The target is the transcriptional regulator FixK from Chryseobacterium.

Target sequence: MIIEEALVSFGAEIKEYKAGEIIFREGEFSTFYYQIKEGQIKLNNYTEDGKEFIQNIFSNGHSFGESLLFVDRPYPMNATAIKDSYILRLPKSNFFKSDQGKPGSLPECLSVYGRKNVL

Starting binder sequence: QIDEEEYRRLRNRRRRLRIYREYFEIFEEASKKFKKRIDKLKEAADRLSKKGGGNKEAYEYKKLLLKLLERILKRFLNDFKEQKEIYKKLQ

A model of the two together, with the target as the first chain:
Amino acid sequence: MIIEEALVSFGAEIKEYKAGEIIFREGEFSTFYYQIKEGQIKLNNYTEDGKEFIQNIFSNGHSFGESLLFVDRPYPMNATAIKDSYILRLPKSNFFKSDQGKPGSLPECLSVYGRKNVL
Amino acid sequence: QIDEEEYRRLRNRRRRLRIYREYFEIFEEASKKFKKRIDKLKEAADRLSKKGGGNKEAYEYKKLLLKLLERILKRFLNDFKEQKEIYKKLQ
């Protein structure tokens, strides 16, 4: 389980999605890492007739769509809130910033983790 | 009469299978990319620890990001196993 304090320290924001609201659509390219703080998300798509089929349903603590973070391909499925949901989302670029090896950008993040040693 | 319903069923099944197949291709590519990224971070963290005390902040940040990425990969591989079972049922 990934602790939400860690995600917030890396720059995650909480965004509310109402029941039925689409978080991302098939064909879009990923810009965020998503994790459910509270709620329920389906990965769904539609037949050519418009009939829904659901690939996955996820709830609290689960991530979704993360397979596309490092892959230059569009989402193959929609992500839709089944009920009112609070979603942690972390900009994709924040994963690459740490890869450059430039320190001093997020000292508060290191301070929180170093003292608690939690993950 | 029946041919049209069967044609619709086959077309819908074909689209579902294509989407799941595309998803499996993405899972395989993503798995390799996650592992490569984790290996690069391990190498970078190792280099920082061997330089001796100079940049503790960068080292600790990379260790935390490693933990994050490793947990994402673990969940991802578990989801992949579940998706394989769904795909088998559709064939």

Every structure and binding outcome here comes from prediction, and none has been measured.

The first mutant carries Glu22→Asp, in the binder's first helix, where the glutamate rests against the target's Pro76. The substitution is expected to leave binding as is. Aspartate keeps the charge but is a methylene shorter, and it only grazes the target's Arg73. The proline contact appears to contribute little, and the starting design remains the parent.

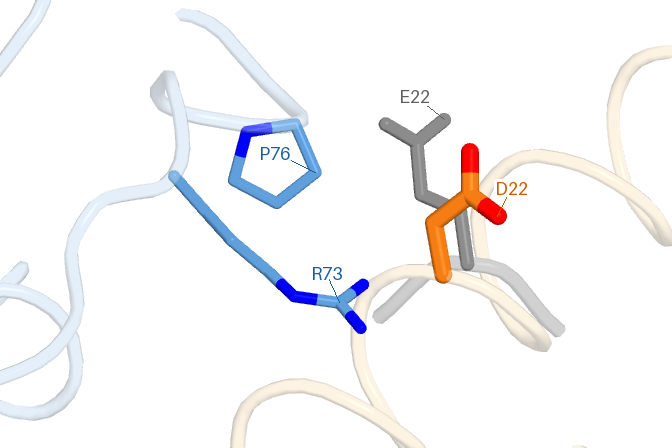
Glu22→Asp beside the target's Arg73 and Pro76, with the old side chain gray, the new one orange and target residues blue. Only one of the repeated predictions is pictured each time, with dashes for its possible hydrogen bonds; the discussion ignores those that don't recur across predictions.

Ile26→Gln and Gln83→Thr come together. Ile26, in the first helix, nestles among the target's Ser67, Leu68, Arg73 and Pro76, while Gln83, in the second, hydrogen-bonds to the target's Gln55 and Asn56. The predicted interaction with this mutant suffers badly. No reliable binding arrangement emerges, so there are no new contacts to read. A polar amide may be a poor occupant of the isoleucine's largely nonpolar site, but this pair cannot separate the two effects. Both are dropped.

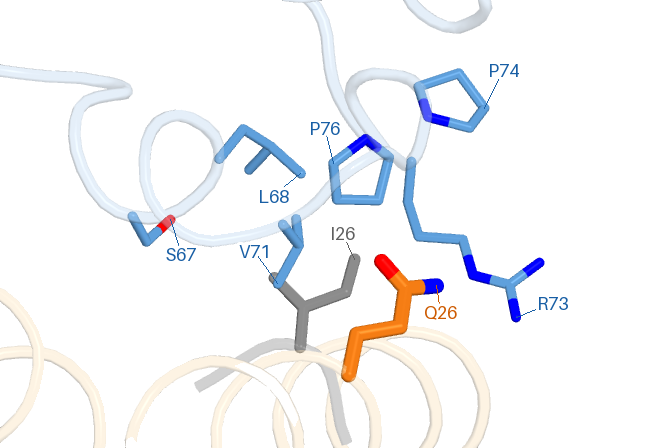
Ile26→Gln among the target's Ser67, Leu68, Val71, Arg73, Pro74 and Pro76.

Leu64→Thr alters a second-helix residue lying against the target's Phe10 and Tyr113. Predicted affinity turns out unchanged. The smaller threonine still meets Phe10, though it no longer reaches Tyr113, and its methyl group may supply enough nonpolar surface here. The parent keeps leucine.

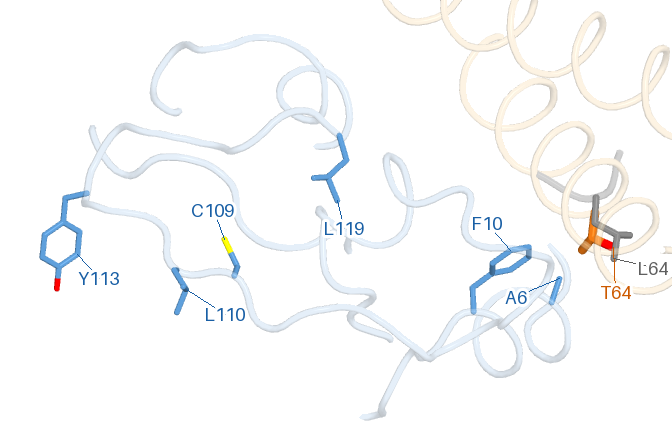
Leu64→Thr with the target's Ala6, Phe10, Cys109, Leu110, Tyr113 and Leu119.

Arg11→Gln and Glu25→Asn neutralize first-helix residues that form salt bridges with the target's Glu48 and Arg73, respectively. Against the target, this form is predicted to perform on a par with the parent. Neither amide finds a lasting partner. Ion pairs exposed to water often give little net stabilization, which may be why these seem dispensable. Neither substitution is kept.

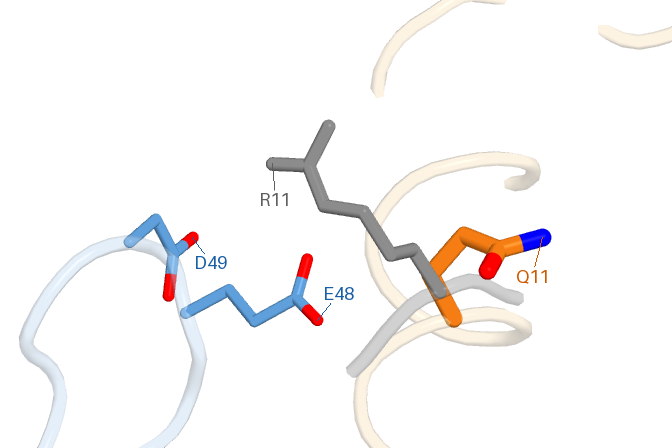
Arg11→Gln near the target's Glu48 and Asp49.

Tyr61→Met replaces a second-helix ring that touches the target's Phe10, Ser98, Leu106 and Leu110. The mutant's computed affinity probably stays level with the parent's. The binder shifts on the target, with methionine retaining Phe10 and Leu110 and the binder's Leu68 now reaching the target's Ile3. A flexible hydrophobic chain seems an adequate stand-in for the ring, but the parent is unchanged.

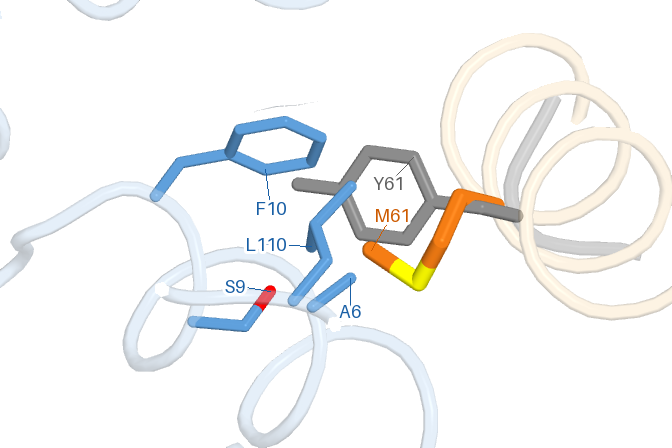
Tyr61→Met with the target's Ala6, Ser9, Phe10 and Leu110, the old binder superposed on the new pose.

The next mutant combines Phe34→Tyr and Asp79→Asn. Phe34, in the first helix, sits against the target's Leu69 and Phe70, and Asp79, in the second, lies near the like-charged Glu66 of the target. The pair is expected to make little difference to binding. Tyrosine holds on to Phe70 and trades Leu69 for a hydrogen bond to the Glu66 backbone, while asparagine just brushes the target's Phe58. Retaining an aromatic ring may preserve what matters, and removing the like charge brings no evident gain in this combination. The parent stays.

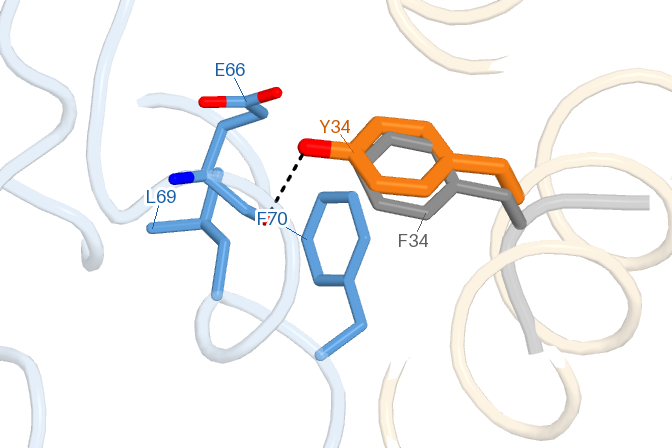
Phe34→Tyr beside the target's Glu66, Leu69 and Phe70.

Tyr20→Leu is paired with Gln83→Thr. Tyr20, in the first helix, leans on the target's Gln55, and Gln83 hydrogen-bonds to that same residue and to Asn56. The modelled interaction is essentially unaffected, and the pair is not adopted. Leucine scarcely reaches Gln55 and threonine makes no persistent contact, so this polar patch seems to ask little of either position. Since Gln83→Thr is tolerated here, Ile26→Gln becomes the likelier cause of the earlier large loss.

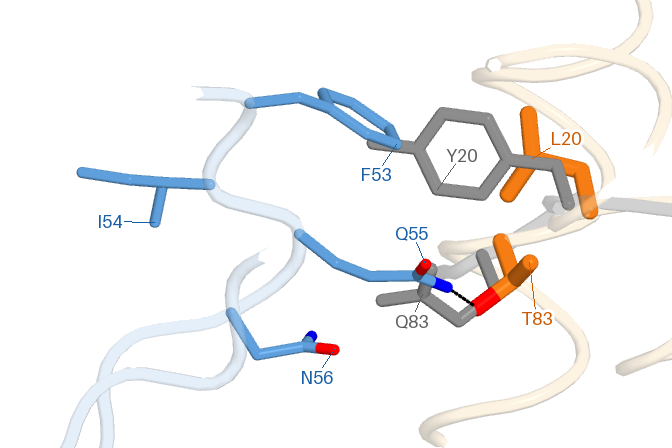
Gln83→Thr and Tyr20→Leu near the target's Phe53, Ile54, Gln55 and Asn56.

Glu22→Ala cuts the side chain resting on the target's Pro76 down to a methyl group. Computed affinity comes out about the same. Alanine makes only glancing contact with the target's Arg73 and Pro76. Taken with the aspartate mutant, this suggests that position 22 needs neither length nor charge. Glutamate stays in the parent.

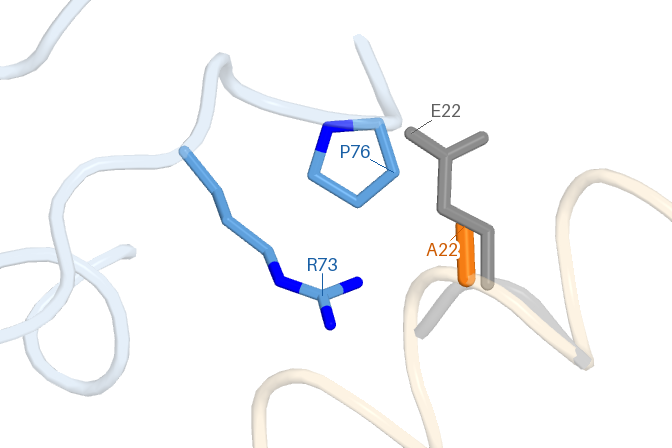
Glu22→Ala beside the target's Arg73 and Pro76.

Arg8→Glu reverses a charge near the start of the first helix, where arginine forms a salt bridge with the target's Asp49. This form is predicted to do about as well as the parent. The glutamate now sits near an acid, which should be unfavorable, but water may screen the repulsion at this end of the interface. The substitution is not carried forward.

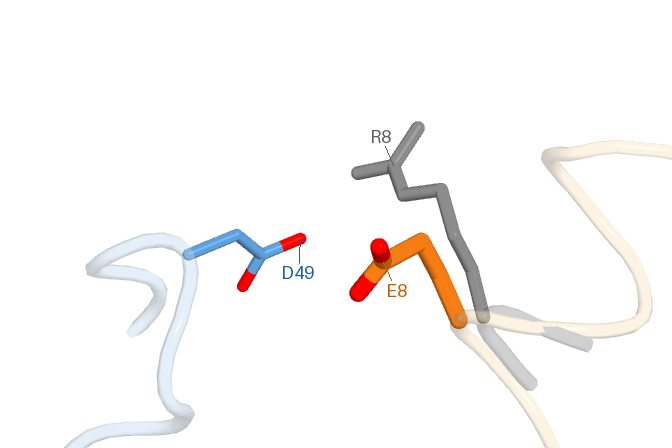
Arg8→Glu next to the target's Asp49.

Ile19→Glu changes a first-helix residue packed against the target's Asn45, Phe53 and Met77. The mutant's predicted affinity sinks far below the parent's. Glutamate settles on no target residue, and the binder's Arg15 loses its hydrogen bond to the target's Asn45. A carboxylate is costly to strip of water, and the phenylalanine and methionine probably offer nothing to repay that cost. Isoleucine is retained.

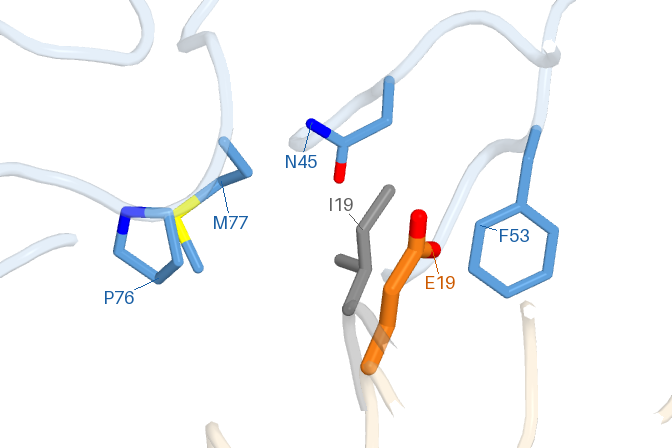
Ile19→Glu with the target's Asn45, Phe53, Pro76 and Met77.

Leu65→Met alters a second-helix residue that contacts the target's Phe95. The substitution is expected to improve binding. Methionine lies against the target's Phe10 and Ser98 instead, and the binder's Arg71 picks up the target's Ile3, although some other packing along this helix is lost. The longer, unbranched chain may adapt better to the aromatic surface. This mutant becomes the parent.

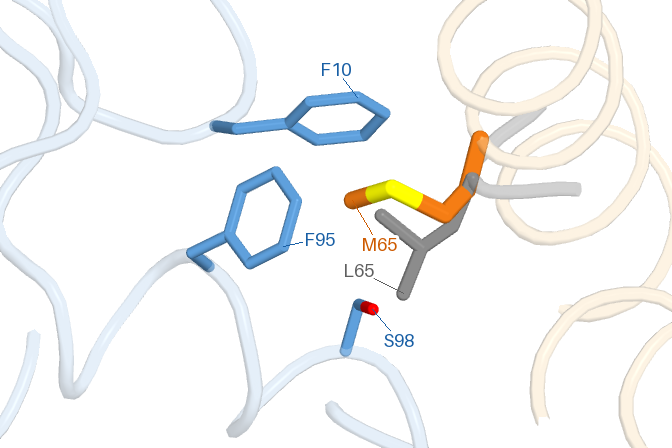
Leu65→Met among the target's Phe10, Phe95 and Ser98.

Tyr23→Thr and Glu57→Lys are made together. In the new parent, Tyr23 of the first helix only skims the target's Gln55 and Pro76, and Glu57 of the second is just within reach of the target's Gly104 and Ser105. The predicted interaction benefits. Threonine hydrogen-bonds to Gln55, while lysine has no regular partner. Exchanging a bulky, little-used ring for a small hydroxyl may help, but so may the charge reversal, and neither is tested alone. Both pass into the parent.

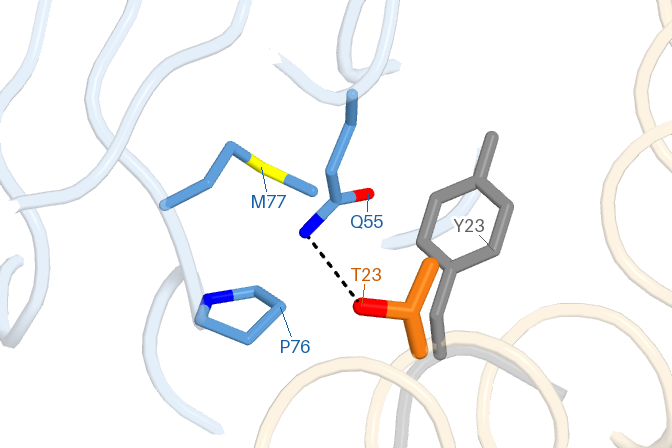
Tyr23→Thr near the target's Gln55, Pro76 and Met77.

Phe76→Gln replaces a second-helix ring lying over the target's Glu66 and Ser67. Affinity in the prediction turns out unchanged. Glutamine hydrogen-bonds to both residues and still packs against Glu66. These partners are polar, so hydrogen bonds plausibly make up for the lost ring. The parent keeps phenylalanine.

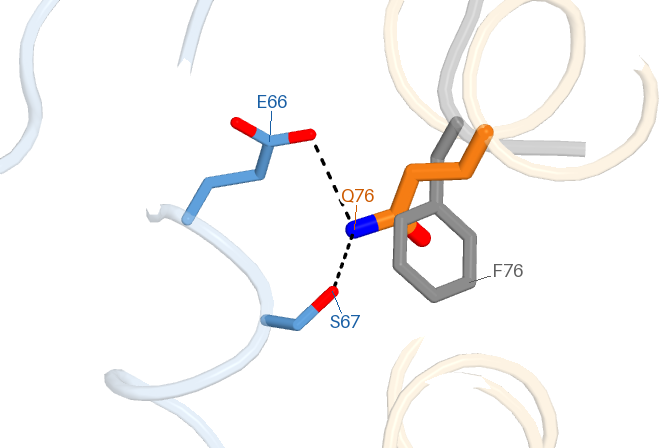
Phe76→Gln beside the target's Glu66 and Ser67.

Ile26→Val comes with Arg75→Ile. Ile26 is now surrounded by the target's Ser67, Leu68, Val71, Arg73 and Pro76, and Arg75, in the second helix, hydrogen-bonds to the backbone of the target's Gly61. The double mutant is modelled as performing on a par with the parent. Valine keeps Ser67, Leu68 and Arg73, and the new isoleucine rests on the target's His62. A slightly smaller branched hydrophobe apparently serves at position 26, at least in this pairing. Neither is adopted.

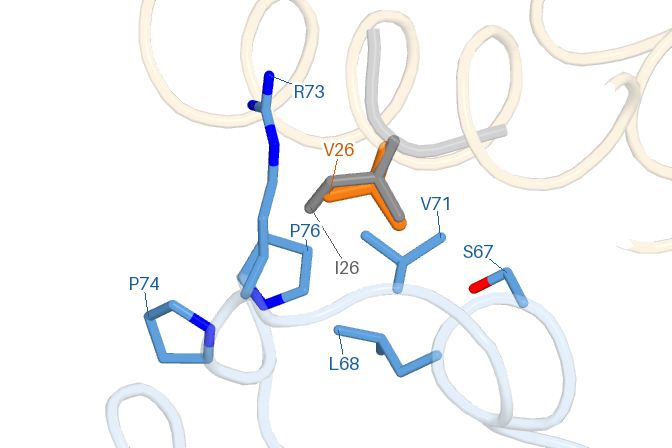
Ile26→Val among the target's Ser67, Leu68, Val71, Arg73, Pro74 and Pro76.

Ile26→Glu, on its own, places an acid in that same site between the target's Leu68, Val71, Arg73 and Pro76. The mutant's predicted affinity falls far below the parent's. The complex no longer takes on a dependable arrangement. Although Arg73 could in principle pair with a carboxylate, the glutamine, valine and glutamate mutants together suggest that this site needs nonpolar packing. Isoleucine stays.

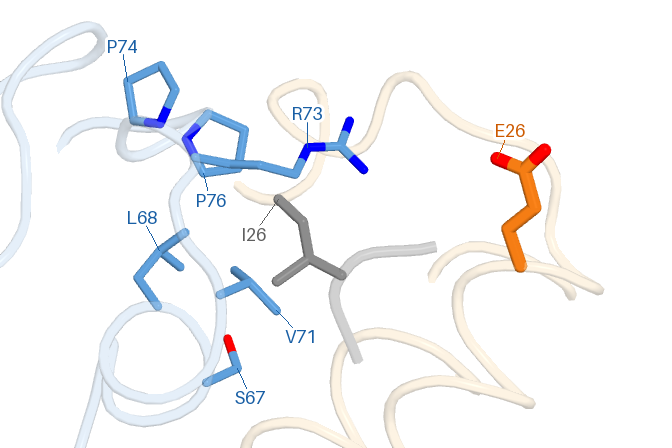
Ile26→Glu overlaid on the earlier design's pose, with the target's Ser67, Leu68, Val71, Arg73, Pro74 and Pro76.

Ile72→Phe enlarges a second-helix residue that touches the target's Tyr33. The substitution is expected to weaken binding greatly. The ring keeps Tyr33 and adds the target's Phe70, but the binder's Ile26, Leu64 and Leu68 lose their contacts with the target's Val71, Ala6 and Leu7, respectively. The rigid ring may be too large for the space and disturb the seating of both helices. It is discarded.

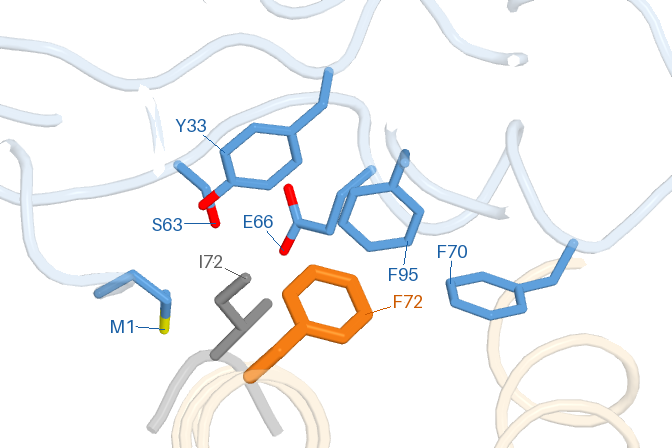
Ile72→Phe with the target's Met1, Tyr33, Ser63, Glu66, Phe70 and Phe95.

Phe27→His changes a first-helix ring in contact with the target's Ser67. The computed interaction is unaffected. The smaller, more polar histidine hardly meets the serine, and no other contacts change appreciably, suggesting that this one is minor. The parent remains as it is.

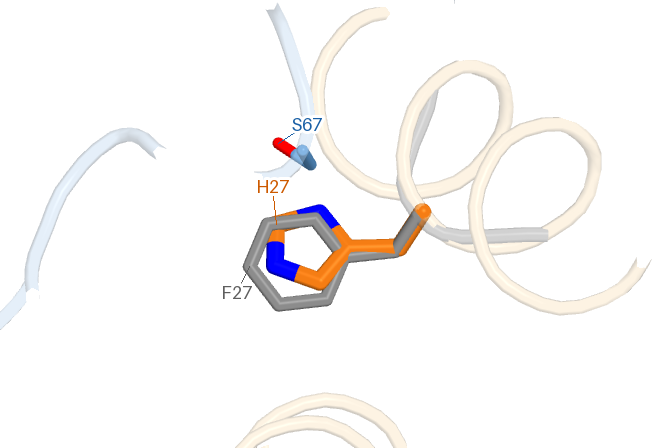
Phe27→His next to the target's Ser67.

Arg71→His shortens a second-helix side chain that lies against the target's Ile3. Predicted affinity turns out higher. Histidine keeps Ile3, while the binder's Phe34 gains the target's Leu69, and its Met65 and Leu68 both gain the target's Phe95. The binder's Ile26 and Gln83 give up contacts with the target's Val71 and Asn56. A compact, mostly neutral ring may suit the nonpolar neighbor better than a long cation, letting nearby hydrophobes settle in. This mutant becomes the parent.

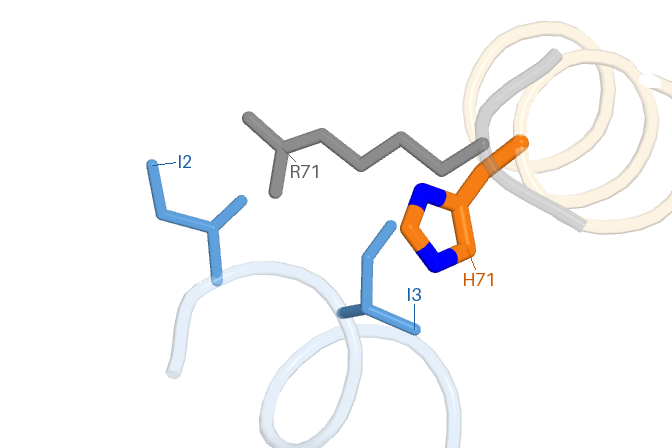
Arg71→His beside the target's Ile2 and Ile3.

Phe34→Lys swaps the ring that packs against the target's Leu69 and Phe70 for a flexible cation. This form is predicted to perform worse than the parent. Lysine forms a salt bridge with the target's Glu66, hydrogen-bonds to its Ser67 and still touches Phe70. However, the binder's Arg37 and Leu69 both lose Phe70. Since tyrosine is tolerated here, an aromatic ring probably supports this hydrophobic cluster in a way that polar bonds cannot replace. Phenylalanine is kept.

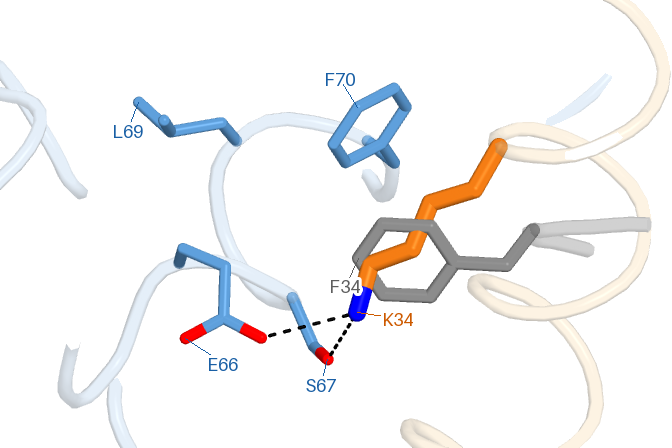
Phe34→Lys with the target's Glu66, Ser67, Leu69 and Phe70.

The best design overall carries Tyr23→Thr, Glu57→Lys, Leu65→Met and Arg71→His. It is predicted to bind far better than the starting design, with a confidently modelled interface.

Final binder sequence: QIDEEEYRRLRNRRRRLRIYRETFEIFEEASKKFKKRIDKLKEAADRLSKKGGGNKKAYEYKKLMLKLLEHILKRFLNDFKEQKEIYKKLQ

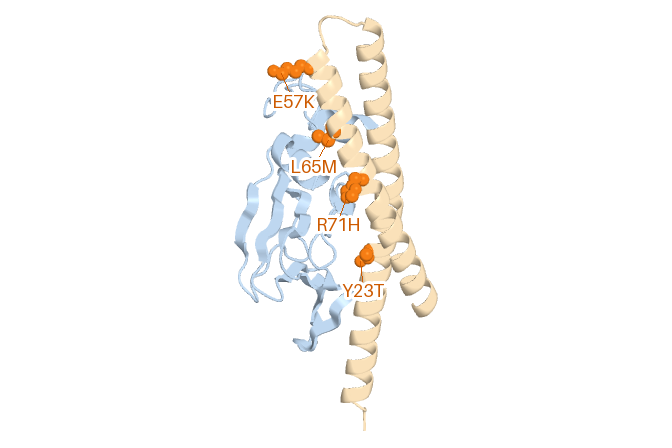
The whole final complex, with the target pale blue, the binder pale orange and the side chains that differ from the start as orange spheres.

The predictions favor a binder that covers this target's nonpolar patches with well-fitted hydrophobic side chains. On the first helix, that means isoleucine at position 19 against the target's Phe53, isoleucine or perhaps valine at 26 against its Leu68 and Arg73, and an aromatic ring at 34 against its Phe70. On the second helix, they favor the compact isoleucine at 72 by the target's Tyr33, methionine at 65 against its Phe10 and Phe95, and histidine at 71 against its Ile3. The binder's Leu68 and Leu69 add to this packing but are never varied. Thr23 and Lys57 are favored as a pair, though neither keeps a steady contact in the final model, so their benefit remains unexplained.

The binder's positions 8, 11, 20, 22, 25, 27, 61, 64, 75, 76, 79 and 83 accept the substitutions tried, some in pairs, with little predicted effect, and the salt bridges among them appear optional. The predictions argue against an acid at 19 or 26, probably a polar amide at 26, lysine at 34 and a bulky ring at 72, even where the new side chain gains contacts of its own.